Mutating a helical minibinder against a bacterial SmpA/OmlA domain lipoprotein

A methionine on one of the target's strands was the landmark of this site, lying with a tyrosine and a proline under the binder's first helix. The target was a bacterial lipoprotein SmpA/OmlA domain-containing protein, and the binder was an 89-residue minibinder of three helices. Every structure and effect on binding described here was a prediction model's estimate, and none was measured.

Target sequence: MAAIIKTWGSIAAFLPLAACIPIPTPPHDIGLVPDRTATSALKIGVSKRSDVLLTLGEPRFQLEDDRFLMYKWDVAYGYIFIGGYYSGAMFPASAPHYLCFEFSNDGRLLRQSILSGTLFSNSEKKAISECIHPSEAPDVK

Starting binder sequence: GQEEKFELLLKLADILHILDSEIEYYEDKAFANAISEEDFSPEDRKYYDKALILSKIFNEVNKIRIDLSGQFTFKGMIKLAKKLKEKNQ

Predicted structure:
């Protein structure tokens, strides 16, 4: 079985001429961004799980027997250029963002919130935990 | 021009980032309830096969990025990056 290989090129050997240059840009979204207008039309206590699915499509995560739905995108604040003449790459300097929905046992929307990660964070487990247990860092209040 | 090619490099970086994220997503789904490929259900194998296809696409896009990147000198790349930085100040 062939291993899954993402070939960035093995830039394992740092050359003394290699550079790491941050390039700030206006923020821009990367990936499947939930439509803001459609999301704001969803109503706590009124909208159903089916309304969320019809509005936003297939979620990134469906958790605890679909009591929670999560959608993910990234926001890039710029780029990092690493390399030299023969092997350089641009990487978005991005942070993950999640839209979290919680539903009651009868499928009514109880909560929606946006969770933001930090730059270069890749811990989806932390975002999942925050979605399920939101009491730790309530920025929305 | 060189500015247009540079902007294409930035778009390729975004595309590769998306592909990387999707590959990780489907890998994680395939291994959510399986420790190894020997434990895959038919559904797990479908997710894993999607990750493999996305990885092949990633590699082809990355070849394009490498070829395009090779059309710049290091100093040329730095000048264009500084222009973009100043434009955003």
């Amino acid at each position: 079985m062939a291993a899954i290989i993402k070939t960035w090129g093995s830039i394992a050997a740092f050359l003394p001429l290699a550079a790491c240059i941050p390039i700030p840009t206006p923020p821009h979204d990367i990936g499947l961004v939930p439509d803001r207008t459609a999301t704001s039309a969803l109503k706590i206590g009124v909208s159903k799980r089916s309304d969320v699915l019809l509005t936003l499509g297939e979620p990134r995560f469906q958790l605890e027997d679909d009591r929670f739905l999560m959608y993910k995108w990234d926001v890039a604040y710029g780029y990092i250029f690493i390399g030299g003449y023969y092997s350089g790459a641009m990487f978005p300097a991005s942070a993950p963002h999640y839209l979290c929905f919680e539903f009651s046992n009868d499928g009514r929307l109880l909560r929606q919130s946006i969770l933001s990660g930090t730059l270069f964070s890749n811990s989806e487990k932390k975002a999942i935990s925050e979605c399920i247990h939101p009491s730790e860092a309530p920025d929305v209040k | 021009g060189q500015e247009e090619k540079f902007e294409l490099l930035l778009k390729l970086a975004d595309i590769l980032h998306i592909l990387d994220s999707e590959i990780e997503y489907y890998e994680d789904k395939a291994f959510a309830n399986a420790i190894s490929e020997e434990d895959f259900s038919p559904e797990d194998r479908k997710y894993y096969d999607k990750a493999l296809i996305l990885s092949k696409i990633f590699n082809e896009v990355n070849k394009i990025r490498i070829d395009l990147s090779g059309q710049f000198t290091f100093k040329g790349m730095i000048k264009l990056a500084k222009k973009l930085k100043e434009k955003n100040q």

In the starting model, the binder's first helix crossed target Met90, Tyr79 and Pro92 and continued toward Arg60. The second helix ran beside the target's N-terminal segment, and the third covered the target strand around Ile21 and Ile23. Each round mutated the running best and was compared with it.

Round 1. D20L replaced an aspartate in the first helix that formed a salt bridge with target Lys6, and E24K reversed a charge that had no steady partner. The pair was predicted to be strongly deleterious, and the start remained the running best. The variant could not be placed with confidence. Losing the salt bridge while adding positive charge near a target lysine was a plausible cause.

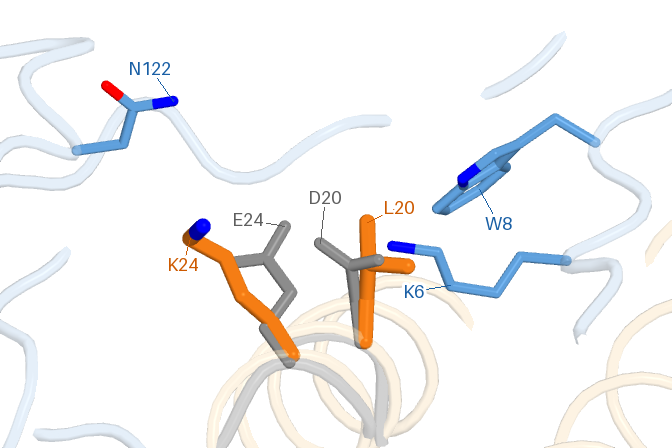
D20L and E24K laid onto the earlier pose near target Lys6, Trp8 and Asn122, with old side chains gray, new ones orange and target residues blue. Throughout, dashed lines are the polar contacts of just the one model drawn; a bond that most other predictions lack is treated as absent in the text.

Round 2. Y25R and F74R replaced two aromatics. Binder Tyr25 had rested on target Arg60 and hydrogen-bonded to its backbone, while Phe74, in the third helix, had covered target Ala19, Phe81 and Gly83. The change was predicted to be neutral and was not kept. Arg25 paired with target Glu58 but sat near the like charge of Arg60, and Arg74 bonded to the backbone of target Gly84. These polar contacts may have offset the lost packing.

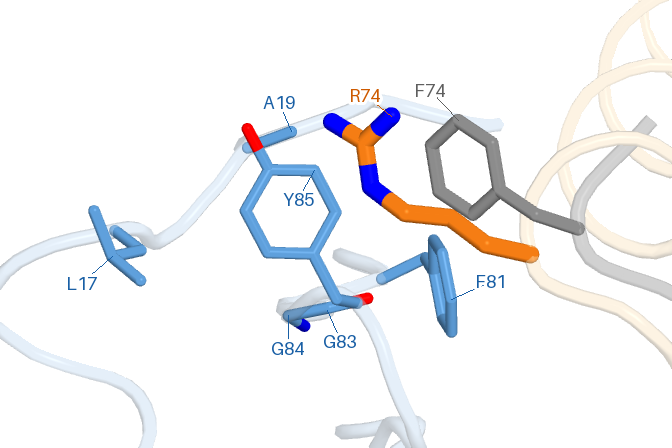
F74R beside target Ala19, Phe81, Gly83 and Gly84.

Round 3. F6I and L10A shrank two first-helix side chains that lay on target Met90, with Leu10 also touching target Tyr79. Predicted binding hardly moved, so the start stayed. Ile6 still reached Met90, whereas Ala10 kept only Tyr79. Binder Leu9 came into contact with the methionine, perhaps making up the difference.

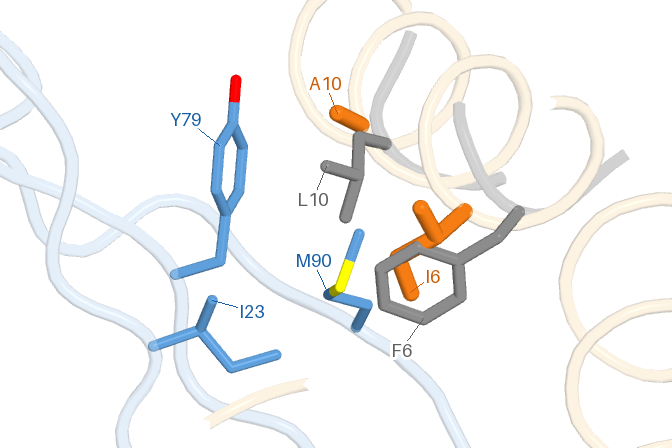
F6I and L10A with target Ile23, Tyr79 and Met90.

Round 4. D14K reversed the charge of an aspartate that hydrogen-bonded to target His28 and Tyr79 and lay against Ile30. R65L removed a second-helix arginine that touched target Ala89 and bonded to the Gly88 backbone. The variant was predicted to bind worse and was dropped. In a different pose, Leu65 met target Ile23, Phe81 and Met90, but Lys14 only grazed Tyr79. Lysine cannot accept hydrogen bonds as aspartate does, which may have contributed.

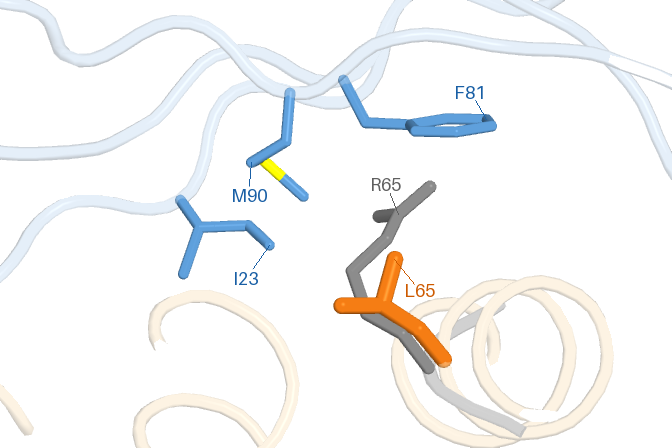
R65L with target Ile23, Phe81 and Met90, the old binder laid onto the new pose.

Round 5. F74Y added a hydroxyl to the ring over target Ala19, Phe81 and Gly83, and K75L replaced a neighbor with no steady target contact. The prediction was neutral, and neither mutation was retained. Tyr74 kept only target Phe81, while Leu75 found no partner. As in round 2, the original packing at position 74 appeared dispensable.

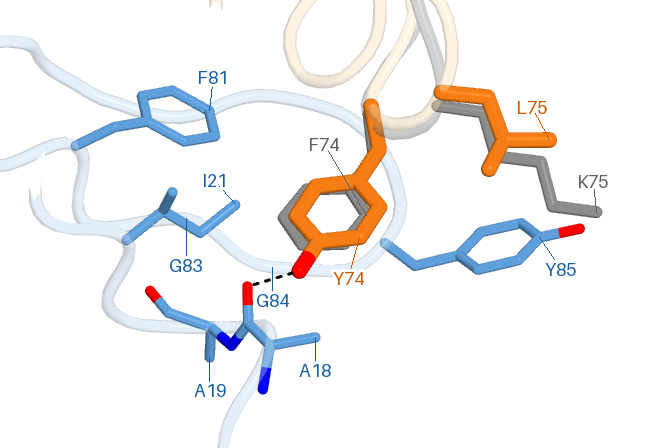
F74Y and K75L near target Ala19, Ile21 and Phe81.

Round 6. A51L enlarged a second-helix residue that just brushed target Ile4, and M77E put a charge where the third helix leaned on target Phe81. This design was predicted to bind far worse and was discarded. No reliable pose emerged. Burying a carboxylate against a phenyl ring is costly and was a likely cause, although Leu51 could have shared the blame.

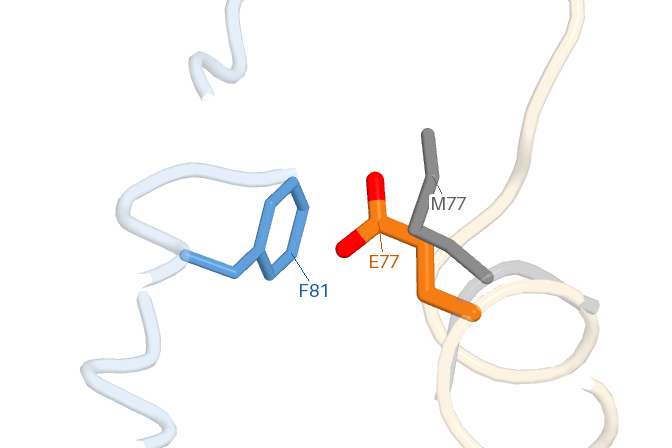
M77E laid onto the earlier pose beside target Phe81.

Round 7. E37W changed a binder loop residue with no lasting target contact, and F74H again replaced the ring on target Ala19, Phe81 and Gly83. Together they were predicted to be neutral, leaving the start in place. Trp37 engaged nothing, while His74 touched target Phe81 and bonded to the Gly84 backbone. Position 74 seemed equally content with polar and aromatic side chains.

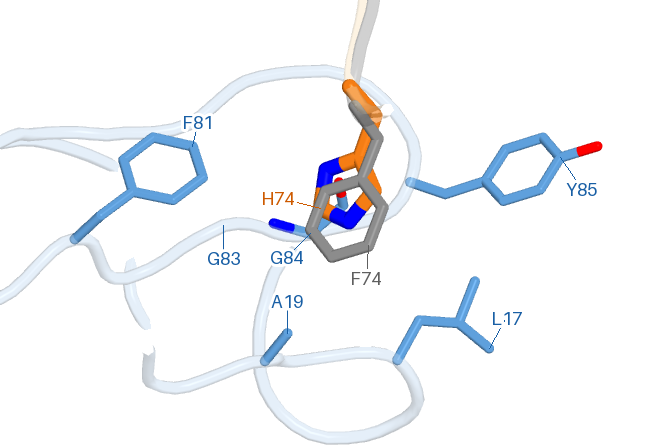
F74H among target Ala19, Phe81, Gly83 and Gly84.

Round 8. E24W and A51Y introduced large aromatics, one where the binder had no steady contact and one where it skimmed target Ile4. The variant was predicted to bind about as well and was not adopted. The pose shifted, neither ring settled on the target, and binder Glu27 and Phe58 lost their packing on target Ile4 and Trp8. Room for tyrosine at position 51 suggested that Glu77 had been the larger problem in round 6.

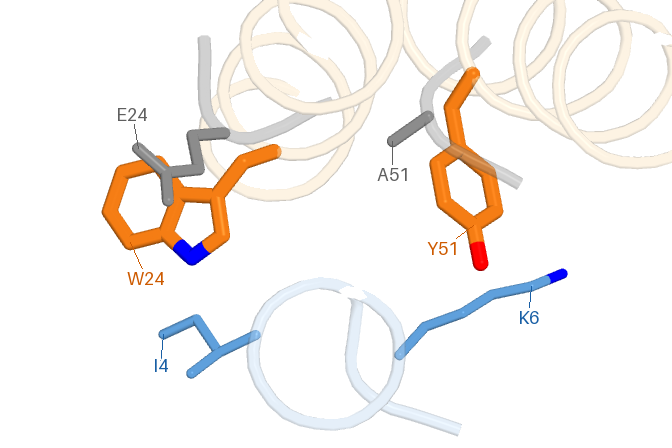
E24W and A51Y near target Ile4 and Lys6.

Round 9. D14L removed the carboxylate bonded to target His28 and Tyr79, and L16R replaced a leucine that lightly touched target Trp8. The pair was predicted to be deleterious and was rejected. In a shifted pose, Leu14 nestled against target Ile30, Ala76, Tyr79 and Pro92, while Arg16 had no steady partner. Binder His17 also lost its bond to target Asp74. The added hydrophobic contact apparently did not repay the lost hydrogen bonds.

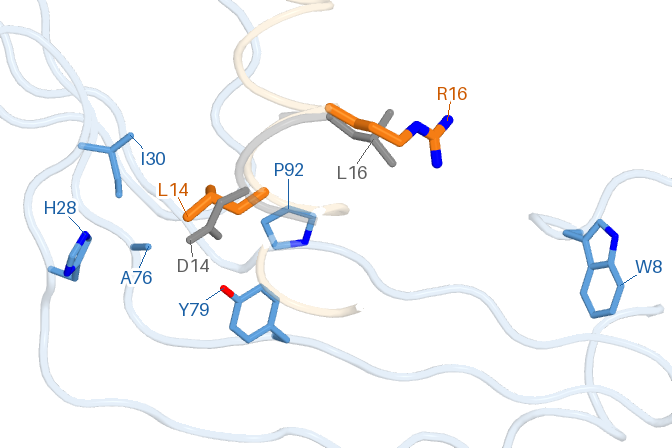
D14L and L16R with target Trp8, His28, Ile30, Tyr79 and Pro92.

Round 10. D14Y put a ring in place of the aspartate held by target His28 and Tyr79, and R65M replaced the arginine beside target Gly88 and Ala89. Binding was predicted to be much worse, so the start again survived. Without a dependable pose the cause was uncertain, but tyrosine may have been too bulky for the aspartate's niche.

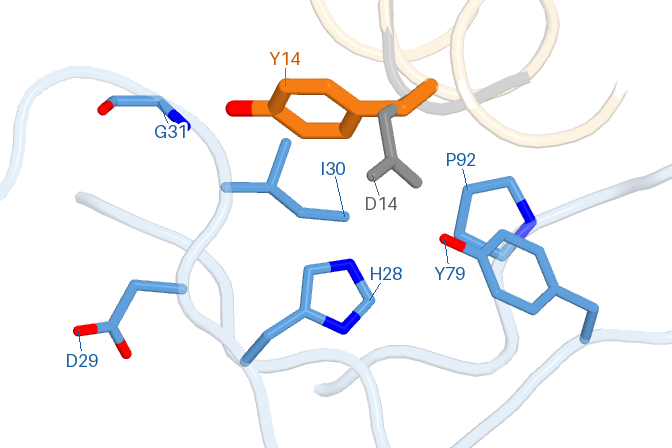
D14Y laid onto the earlier pose near target His28, Ile30 and Tyr79.

Round 11. L84F and K85R altered the end of the third helix, where Leu84 had faint contact with target Ile23 and Thr25, and Lys85 rested on target Pro24. The variant was predicted to bind better and became the running best. Phe84 lay against target Thr25, whereas Arg85 only brushed Pro24. The larger ring may have closed a gap at the interface edge, though the mutations were never separated.

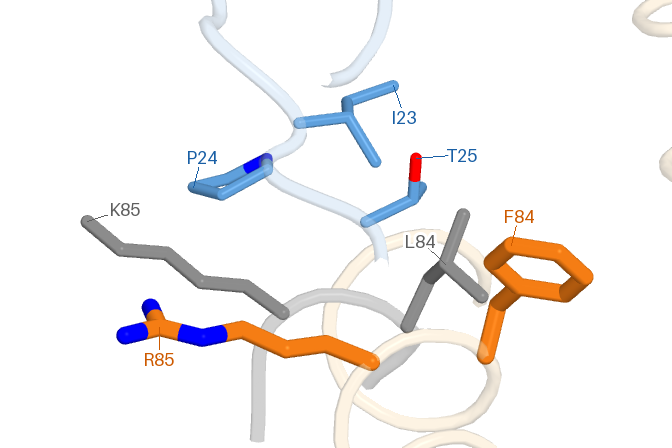
L84F and K85R along target Ile23, Pro24 and Thr25.

Round 12. D14E lengthened the acid bonded to target His28 and Tyr79, and E27Q neutralized a first-helix residue that grazed target Ala2 and Ala3. The result was predicted to be deleterious, and the round 11 design stood. Glu14 kept its hydrogen bonds and Gln27 touched target Ile5. However, binder Ala13 lost target Tyr79 and Pro92, and binder His17 lost target Ile30. The extra methylene may have propped the helix away from the surface.

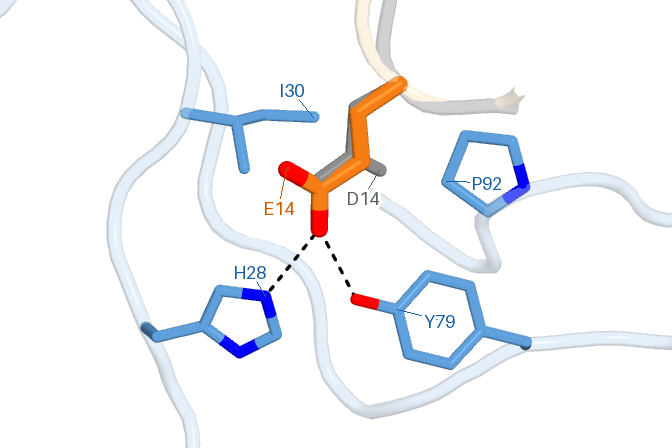
D14E with target His28, Ile30, Tyr79 and Pro92.

Round 13. A13G deleted the methyl group tucked among target Tyr79, Met90 and Pro92, and I78M changed a third-helix residue lying on target Ile21. This variant was predicted to bind worse and was set aside. Met78 added contact with target Phe81, but Gly13 scarcely reached Met90 and Pro92. Glycine probably left a small hollow, and it also tends to destabilize helices.

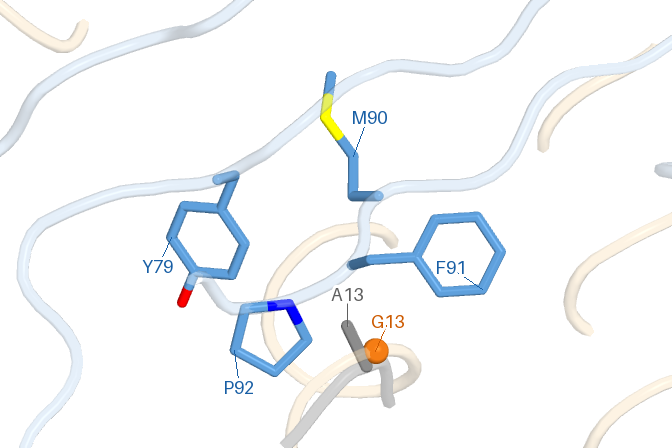
A13G facing target Tyr79, Met90, Phe91 and Pro92.

Round 14. A13S added a hydroxyl at the same spot among target Tyr79, Met90 and Pro92. H17Y enlarged a histidine that touched target Ile30 and Pro92 and bonded to Asp74. The combination was predicted to be deleterious and was not kept. Tyr17 preserved those contacts and also bonded to target Ser94. Ser13 bonded to the target Met90 backbone but packed only against Pro92, so a polar group may have suited this hydrophobic spot poorly.

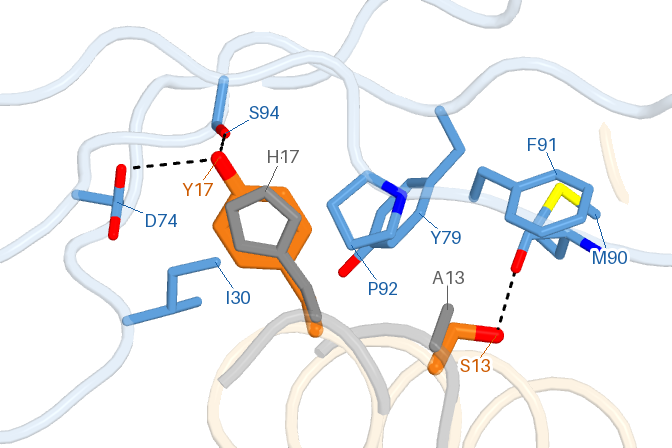
A13S and H17Y with target Ile30, Asp74, Met90, Pro92 and Ser94.

Round 15. L10V shortened the leucine on target Tyr79 and Met90, and H17N replaced the histidine on target Ile30, Pro92 and Asp74. The prediction was strongly deleterious, leaving the running best unchanged. The model gave no trustworthy placement. Since round 3 had tolerated a smaller residue at position 10, suspicion fell on losing the histidine ring, although valine is also a poor helix former.

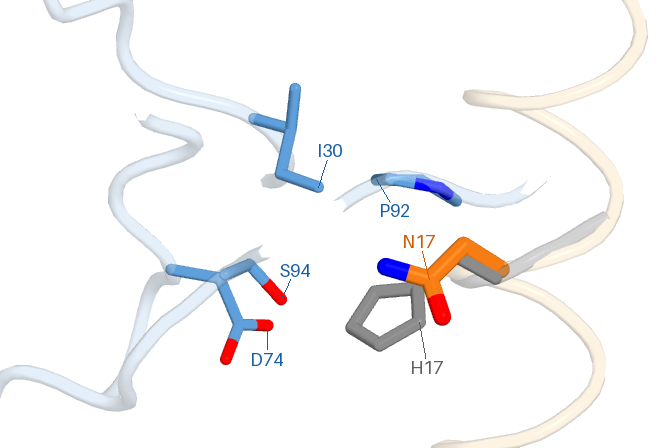
H17N laid onto the earlier pose near target Ile30, Asp74, Pro92 and Ser94.

Round 16. I18Y enlarged a first-helix residue resting on target Gly31, and R65E reversed the charge beside target Gly88 and Ala89. The pair was predicted to be strongly beneficial and became the running best. Tyr18 spanned target Gly31 and Leu32, and Glu65 hydrogen-bonded to the target Met90 backbone. Binder Ser55 and Asn59 regained backbone bonds to target Ile5 and Thr7, and binder Asp20 met target Trp8. Wider loop coverage and a carboxylate able to accept a backbone hydrogen bond could both have helped.

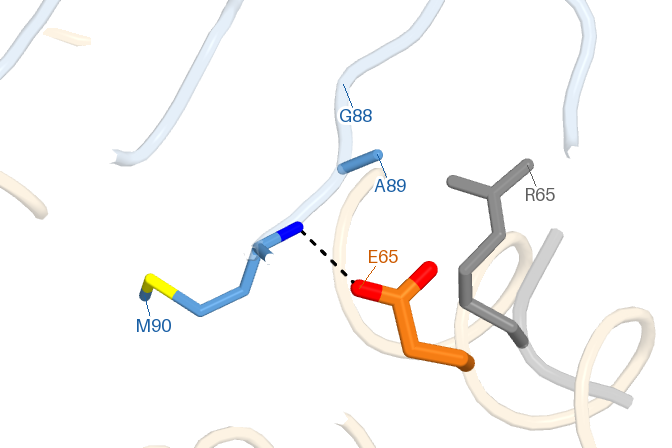
R65E beside target Gly88, Ala89 and Met90.

Round 17. L10A again trimmed the leucine on target Tyr79 and Met90, while M77F replaced a methionine that now touched target Ile21, Phe81 and Met90. Much worse binding was predicted, and the round 16 design stayed. Ala10 kept only Tyr79, and Phe77 touched target Ile21, Ile23 and Phe81, so both positions lost Met90. Binder Tyr18 also lost target Leu32. L10A had been tolerated alongside F6I, which pointed to the rigid Phe77 or to the combined loss around Met90.

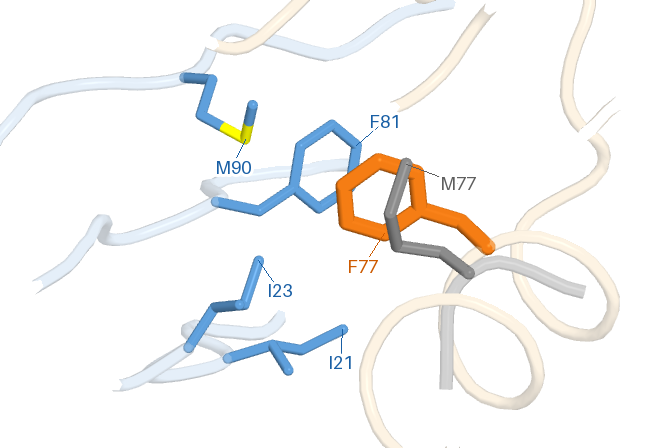
M77F with target Ile21, Ile23, Phe81 and Met90.

Round 18. A13L enlarged the alanine among target Tyr79, Met90 and Pro92, and F31R replaced a ring lying on target Met1. The variant was predicted to bind far worse and was discarded. Leu13 kept the same partners, while Arg31 hardly touched Met1. Elsewhere, binder Leu9 lost target Met90 and binder Glu27 lost its bond to the target Ile4 backbone. Leucine may have wedged the helix outward, but the lost ring could also have mattered.

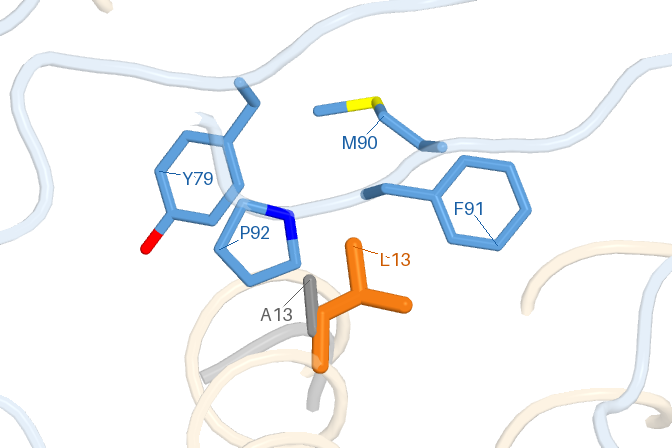
A13L against target Tyr79, Met90, Phe91 and Pro92.

The overall best was the round 16 design, carrying I18Y, R65E, L84F and K85R. It was predicted to bind far better than the start, with a confidently modelled interface.

Final binder sequence: GQEEKFELLLKLADILHYLDSEIEYYEDKAFANAISEEDFSPEDRKYYDKALILSKIFNEVNKIEIDLSGQFTFKGMIKLAKKFREKNQ

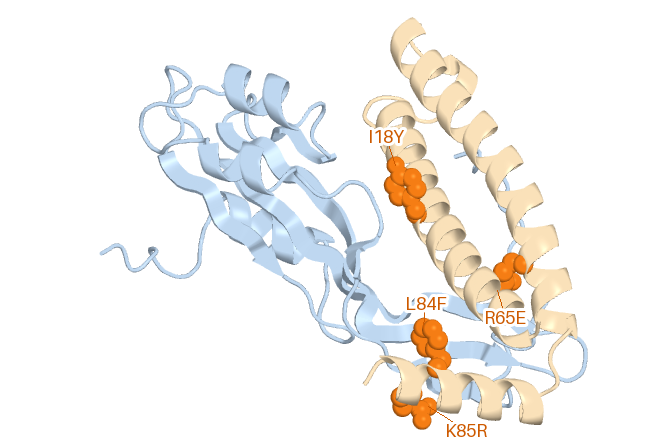
The final complex, with the target pale blue, the binder pale orange and side chains that differ from the start as orange spheres.

The predictions favored a first helix seated closely on target Tyr79, Met90 and Pro92, with alanine at binder position 13 and hydrophobic support from Leu9 and Leu10. Beside these, they favored a short acid, binder Asp14, for target His28 and Tyr79, and a hydrogen-bonding ring, binder His17, for target Asp74 and Ser94. Flexible binder Met77 suited target Ile21, Phe81 and Met90. Binder Asp20 paired with target Lys6, while Ser55, Asn59 and Asn62 held the target's N-terminal backbone.

The predicted gains came from aromatics at binder positions 18 and 84, over target Leu32 and Thr25, accompanied by Glu65 at the target Met90 backbone and by Arg85. Binder position 74 was permissive, and bulk at 24, 37 and 51 brought no evident gain. Because mutations always came in pairs, each assignment remained an inference. On that evidence, the predictions argued against replacing binder Ala13 or Asp14, shrinking His17, giving up the Asp20 salt bridge, or putting a charge or rigid ring at position 77.